User: Which surface of the sulfurtransferase TusA from Eubacteriales does this 75-residue minibinder cover?

Target sequence: MAEFNLNCKGLQCPGPIMQVFKTAKEAQPGDIIHVKVTDRGFAKDIQAWCKKTGNEMLELVESETEIYAKILRK

Starting binder: SESFLMRVFRRLIERIGKAFLKMSDAELFQELRPIVRDVFREFHGEEISEAELDEAAQFYLELGRDNPDPFIFNQ

Predicted structure:
Amino acid sequence: MAEFNLNCKGLQCPGPIMQVFKTAKEAQPGDIIHVKVTDRGFAKDIQAWCKKTGNEMLELVESETEIYAKILRK
Amino acid sequence: SESFLMRVFRRLIERIGKAFLKMSDAELFQELRPIVRDVFREFHGEEISEAELDEAAQFYLELGRDNPDPFIFNQ
């Protein structure tokens, strides 16, 4: 089991979800992807992406300074 | 409020519908580019660079081919 940490702060949509997509192709089932983003549009993009692809969103935390998502690669 | 991803796919479906299944990757890429450009402008109020546009259009093409069922995207 590997863990990937993506720093997507400062990237505008769809940049962050594109980075998640690229990382998911490198990951294996059971791997964890952590991503931090500042563009508020990401929260809905990552939810839609998980639904479309079947990957599981373990956490989604929206704070005043950033969005954090924890994704289980299925 | 509709996500960036869903707005791109909704407009693609509206523009080409079932033709999606018959289109080549090259043709689909050319359909996606103006959609992504417009959605980016609407979301951010600025122009996407040509390099970022090509990268994003390729992303949506690959995602669409991997997941062709349009009802997942709020038909």
């Amino acid at each position: 089991m590997a863990e990937f940490n993506l720093n997507c702060k400062g990237l505008q949509c769809p940049g962050p979800i594109m980075q998640v997509f690229k990382t998911a192709k490198e990951a294996q089932p059971g791997d964890i992807i952590h991503v931090k983003v500042t563009d508020r549009g990401f929260a809905k993009d990552i939810q839609a992406w998980c639904k479309k692809t079947g990957n599981e969103m373990l956490e989604l935390v929206e704070s005043e300074t950033e969005i954090y998502a924890k994704i289980l690669r299925k | 409020s509709e996500s960036f991803l869903m707005r791109v796919f909704r407009r693609l479906i509206e523009r080409i519908g079932k033709a999606f299944l018959k289109m080549s990757d090259a043709e689909l890429f050319q359909e996606l580019r103006p959609i992504v450009r417009d959605v980016f402008r609407e979301f951010h109020g600025e122009e996407i660079s040509e390099a970022e546009l090509d990268e994003a259009a390729q992303f949506y093409l690959e995602l669409g081919r991997d997941n062709p069922d349009p009802f997942i995207f709020n038909q």

Reply: It covers two helices and the neighboring loops. The target's Pro14, Ile17, Met18, Phe21, Ala48 and Trp49 form a nonpolar patch, with Gln12, Cys13, Lys25, Lys44, Asp45 and Lys52 around it. All structures and binding outcomes here are computed, not measured.

User: Does the substitution E46K reduce the binder's affinity for the target?

Reply: No, predicted affinity increases, and this variant becomes the current lead. Lysine hydrogen-bonds to target Gln12 just as glutamate does, while binder Leu63 gains contact with target Phe21. That packing may help, but the local contacts don't explain why the charge reversal is favored.

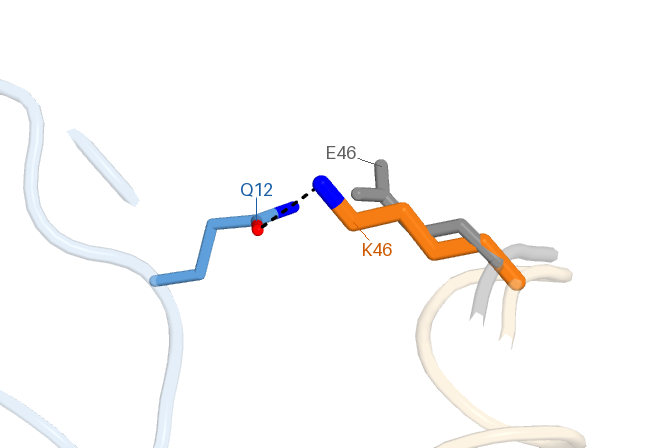
E46K beside target Gln12, with the old side chain gray, the new one orange and target residues blue. Dashes in these pictures mark polar contacts in a single prediction; the text goes by what most predictions agree on, which may be fewer bonds.

User: Indicate whether L63V raises, lowers or preserves binding.

Reply: It lowers predicted binding sharply. Leucine rests against the target's Phe21, Trp49 and Lys52, whereas valine reaches only Phe21, and other binder contacts with target Lys44 and Lys52 disappear. Valine is probably too short to span the two aromatic rings.

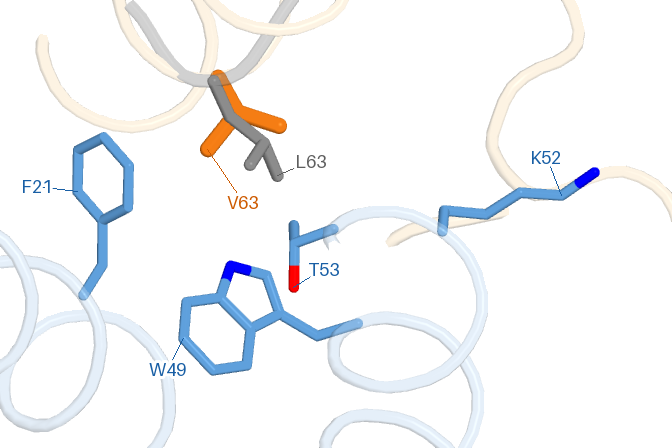
L63V with target Phe21, Trp49, Lys52 and Thr53.

User: What do M6Q and F40S together do to affinity?

Reply: They greatly reduce it in the prediction. Glutamine keeps methionine's contact with target Ala48, but serine loses phenylalanine's light touch on the target's Gln12, Cys13 and Pro14. Binder Lys46 also loses its hydrogen bond to that loop. Both substitutions replace nonpolar side chains with polar ones, and either could be responsible.

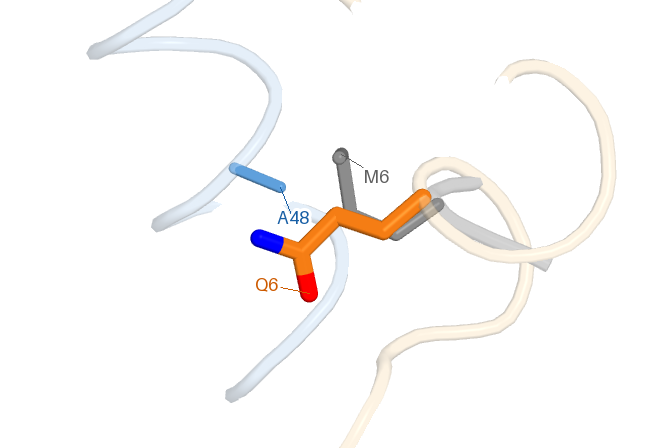
M6Q with target Ala48.

User: Does combining H44L with E62M weaken binding?

Reply: Yes, predicted binding falls steeply, and the binder can no longer be placed reliably. In the current lead, His44 hydrogen-bonds to target Gln12 and the Cys13 backbone, while binder Glu62 lies against target Phe21 and forms a salt bridge with Lys25. The nonpolar replacements presumably forfeit those polar links, though their separate costs are unknown.

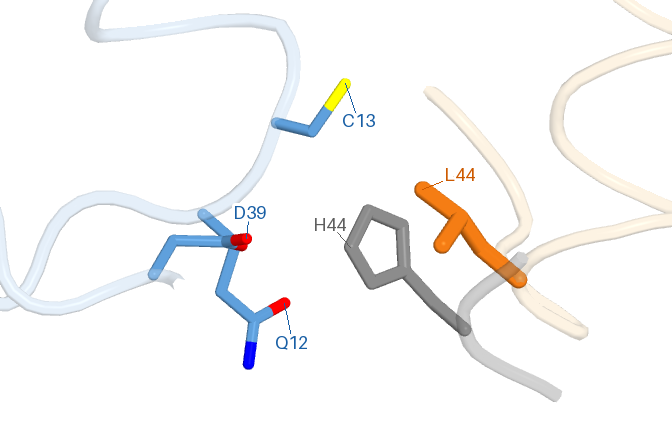
H44L with target Gln12, Cys13 and Asp39.

User: Does N67E raise, lower or preserve binding?

Reply: It lowers computed binding considerably. This loop position keeps its backbone hydrogen bond and packing with target Lys52 but loses Thr53. Binder Leu5 also leaves target Trp49, and binder Phe9 leaves target Lys52. New contacts elsewhere apparently don't compensate, nor does placing a negative charge near a lysine.

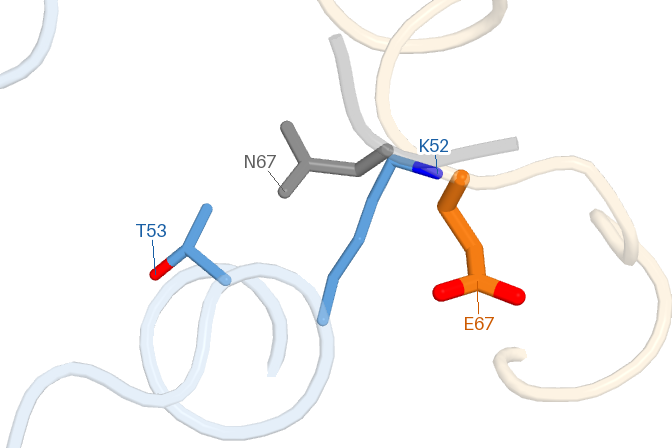
N67E with target Lys52 and Thr53.

User: What does Y60N do to affinity?

Reply: It cuts predicted affinity sharply. Tyrosine, in the binder's fourth helix, sits against target Pro14, while asparagine makes no lasting target contact. Aromatic rings pack well on proline, and losing that fit likely outweighs the contacts gained elsewhere.

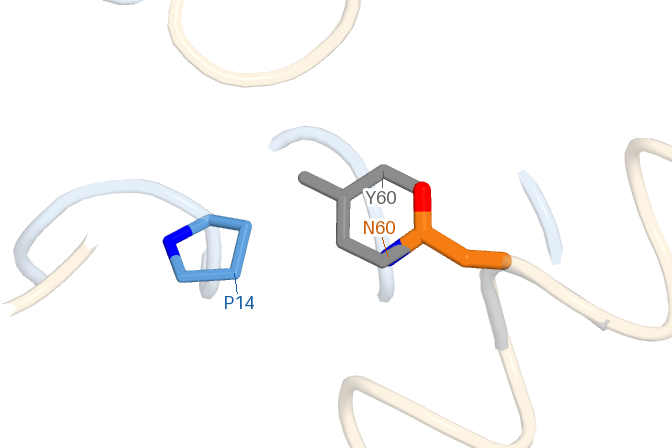
Y60N with target Pro14.

User: Do L5V and N67L reduce affinity?

Reply: Yes, modelled affinity drops a long way. Valine keeps the backbone hydrogen bond to target Asp45 but lies against Ile17 and Asp45 instead of Trp49. Binder Leu67 still touches target Lys52, without the backbone hydrogen bond or the Thr53 contact. Either set of losses could matter.

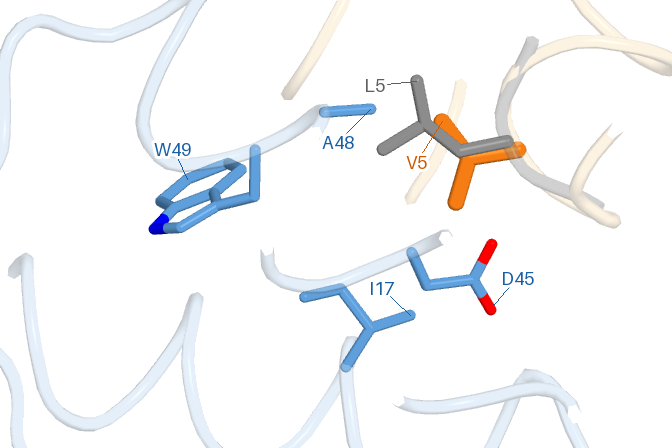
L5V with target Ile17, Asp45, Ala48 and Trp49.

User: Say whether F4V with A56L raises, lowers or preserves binding.

Reply: The pair strongly lowers predicted binding. Binder Phe4 covers target Cys13 and Pro14, and valine gives up the proline. Binder Leu56 now presses on that proline, which alanine only grazes, while binder Tyr60 loses it. Leucine may be a poor replacement for two aromatic contacts, but the substitutions' effects can't be separated.

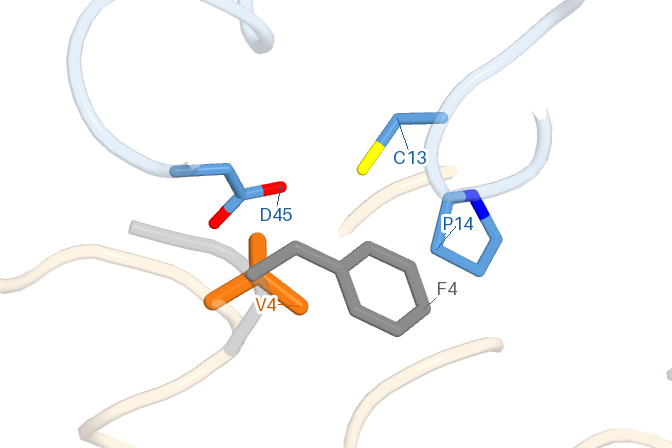
F4V with target Cys13, Pro14 and Asp45.

User: What happens to affinity with L5Y and F59W?

Reply: It is predicted to fall sharply, with no dependable bound arrangement. In the current lead, Leu5 meets target Trp49, and binder Phe59 covers target Ile17, Met18 and Phe21. Both replacements are larger, so crowding at either site is plausible.

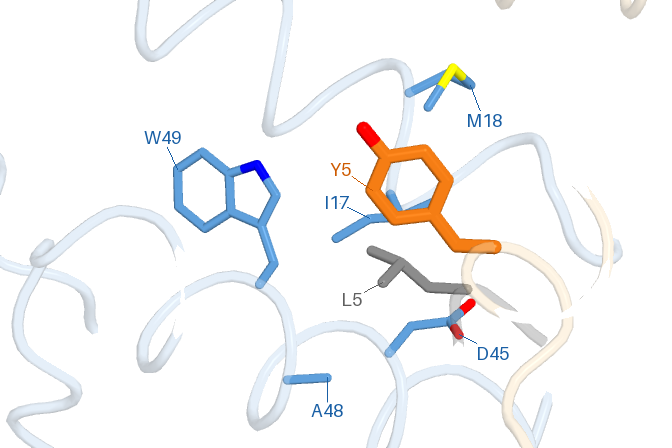
L5Y with target Ile17, Met18, Asp45, Ala48 and Trp49.

User: Does E55P reduce affinity?

Reply: No, predicted affinity holds about steady, and the current lead stays. Glutamate, in the fourth helix, leans on target Met18, while proline only brushes it. That contact seems to contribute little.

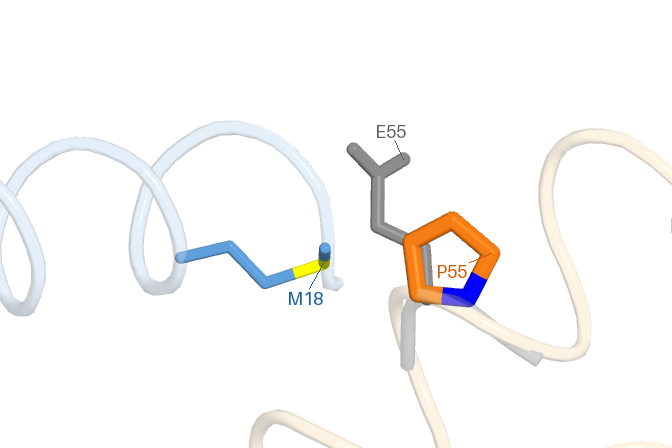
E55P with target Met18.

User: Do E55R and D66E raise, lower or preserve binding?

Reply: They roughly preserve computed binding and aren't carried forward. Arginine largely lets go of target Met18, while the longer glutamate at binder position 66 settles against target Phe21, which aspartate only skims. The effects may be small or may cancel.

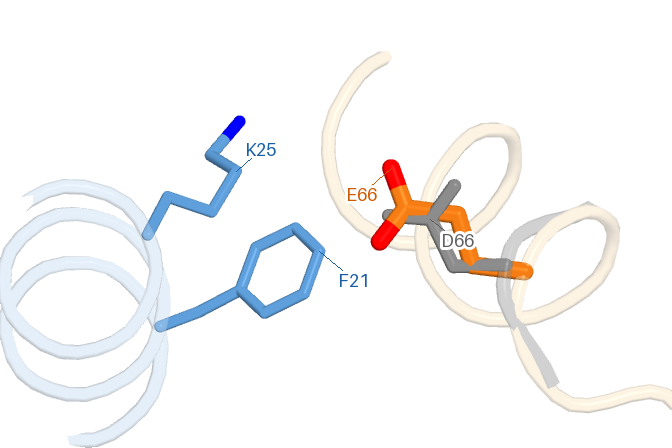
D66E with target Phe21 and Lys25.

User: What do S1Q and Y60S do to affinity?

Reply: They greatly reduce expected affinity. Glutamine loses the binder's N-terminal hydrogen bonds to target Lys44, and the new serine loses target Pro14. The binder's first helix also sheds contacts with target Ala48 and Trp49 and a backbone hydrogen bond to Asp45. Given Y60N, removing the tyrosine might suffice, so the cost of S1Q is unclear.

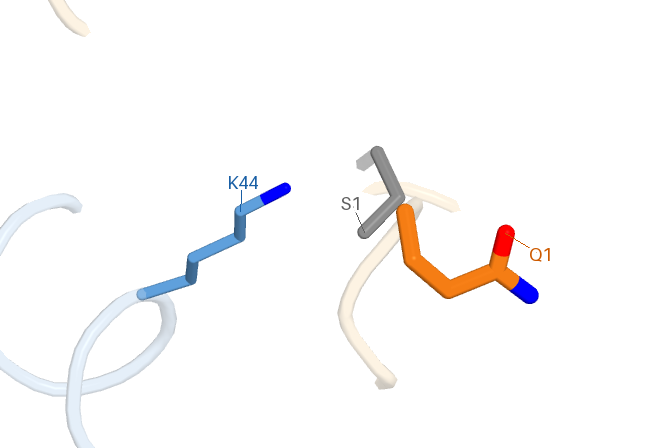
S1Q with target Lys44.

User: Does F59M weaken binding?

Reply: Yes, predicted affinity decreases. Methionine touches the same target residues as phenylalanine, Ile17, Met18 and Phe21, but binder Phe40 replaces Tyr60 against target Pro14. A flexible chain may fill this patch less well than a rigid ring.

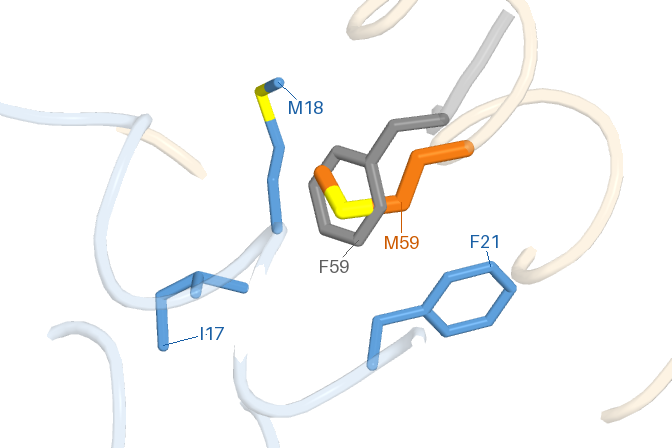
F59M with target Ile17, Met18 and Phe21.

User: Indicate whether E55A with N67Y raises, lowers or preserves binding.

Reply: It raises predicted binding, so both join E46K in the current lead. Alanine retains little of glutamate's contact with target Met18, while tyrosine keeps asparagine's backbone hydrogen bond to target Lys52 and its packing against Lys52 and Thr53. The ring may offer more surface, and alanine favors helices, but no new contact explains the gain and neither substitution appears alone.

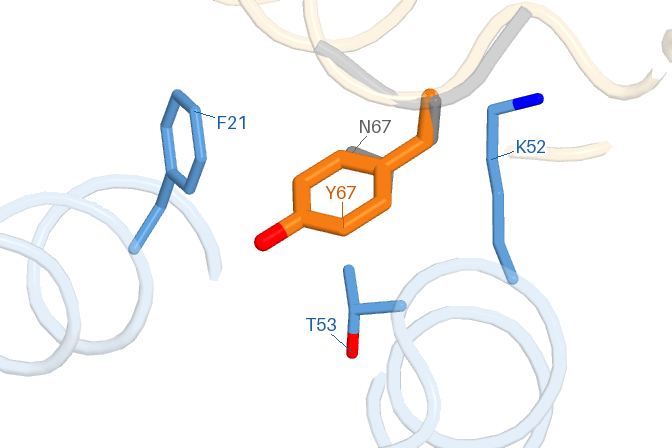
N67Y with target Phe21, Lys52 and Thr53.

User: What does A51K do to affinity?

Reply: It leaves modelled affinity about the same and isn't kept. Neither residue at this fourth-helix position holds a target contact, and a new contact between binder Ser3 and target Asp45 makes no evident difference.

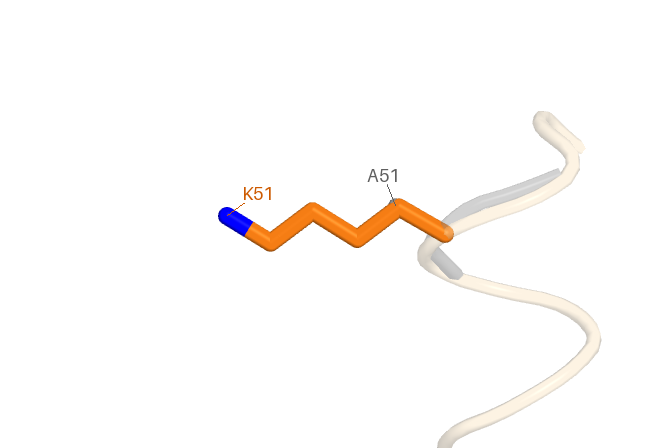
A51K, with no target residue close enough to draw.

User: Do L28V and D69E reduce affinity?

Reply: No, predicted affinity increases, and both enter the current lead. Binder position 28, in the third helix, has no stable target contact before or after, and position 69, in the fifth, loses a faint one with target Lys52. Elsewhere, binder Leu5 gains target Ala48, and target Lys52 changes partners: it gains binder Met6 and a backbone hydrogen bond with Pro70, while losing Phe9, Leu63 and its hydrogen bond with Tyr67. The benefit looks indirect and can't be assigned to either substitution.

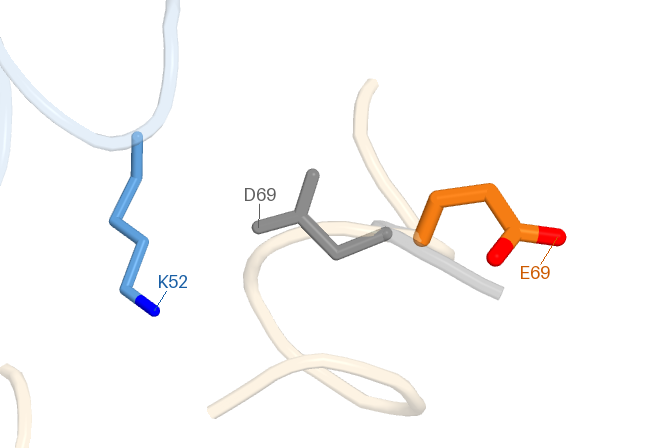
D69E with target Lys52.

User: Does L63K raise, lower or preserve binding?

Reply: It lowers predicted binding steeply. Lysine keeps target Phe21 but loses Trp49, and binder Leu5, Tyr60 and Glu62 each lose packing. A charge probably suits this nonpolar site poorly, and the loss of target Trp49 echoes L63V.

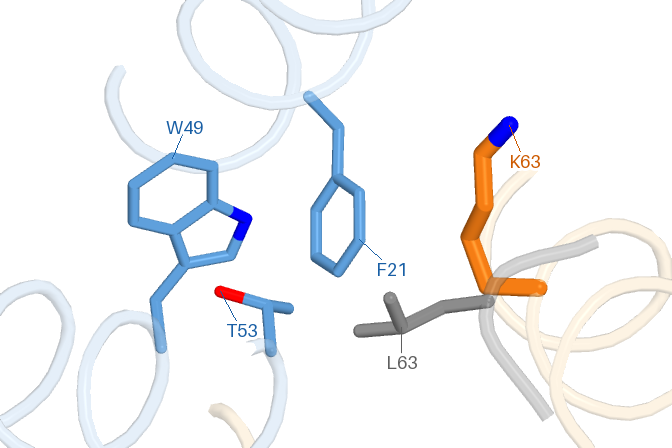
L63K with target Phe21, Trp49 and Thr53.

User: What do F4V and Y60I do to affinity?

Reply: They reduce computed affinity greatly, leaving the binder's placement uncertain. Both original rings rest on target Pro14, and smaller, branched side chains probably can't cover it as well. This fits the earlier variants at these positions without apportioning the loss.

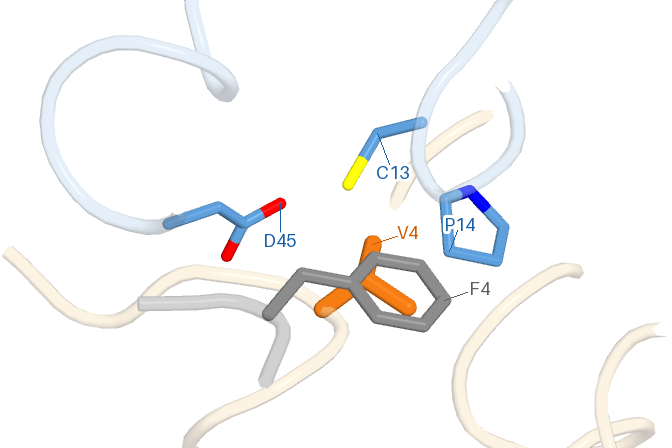
F4V with target Cys13, Pro14 and Asp45.

User: Do I13A and P70E weaken binding?

Reply: No, predicted binding is about level, and the current lead stands. Binder position 13 has no lasting target contact either way. Glutamate at position 70 keeps proline's packing and backbone hydrogen bond with target Lys52, suggesting that neither requires the proline ring.

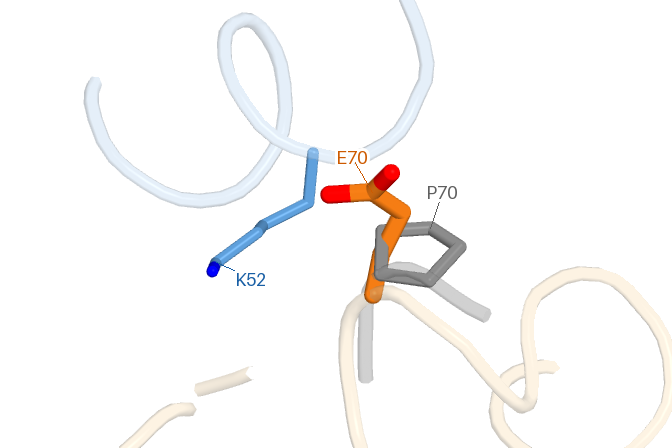
P70E with target Lys52.

User: Which design ranks best overall?

Reply: The variant carrying L28V, E46K, E55A, N67Y and D69E. Its predicted binding is far better than the starting binder's, and its interface is modelled with confidence.

Final binder: SESFLMRVFRRLIERIGKAFLKMSDAEVFQELRPIVRDVFREFHGKEISEAELDAAAQFYLELGRDYPEPFIFNQ

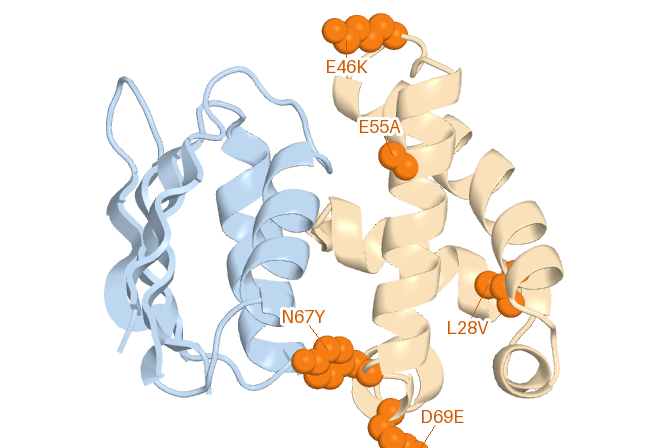
The final complex, with the target pale blue, the binder pale orange and side chains that differ from the start as orange spheres.

User: What does this target want from a binder?

Reply: The predictions favor closely fitted nonpolar side chains at the center. The binder's aromatic Phe4 and Tyr60 cover target Pro14, its Phe59 covers target Ile17, Met18 and Phe21, and its Leu5 and Leu63 meet target Trp49. The evidence is clearest for binder positions 59, 60 and 63, where substitutions appear alone.

Around that center, the favored design makes polar links. Its His44 and Lys46 hydrogen-bond to target Gln12, its Glu62 pairs with target Lys25, and its N-terminal backbone engages target Lys44 and Asp45. Its Tyr67 rests on target Thr53, while its Pro70 and Asn74 make backbone hydrogen bonds with target Lys52. Binder positions 13, 51, 55, 66 and 70 appear to tolerate the replacements tried.

The predictions argue against shortening or charging binder Leu63, removing the ring at 59 or 60, or placing glutamate at 67. With less certainty, because the substitutions come in pairs, they also disfavor shrinking binder Phe4, enlarging positions 5 and 59, making 6 and 40 polar, or making 44 and 62 nonpolar.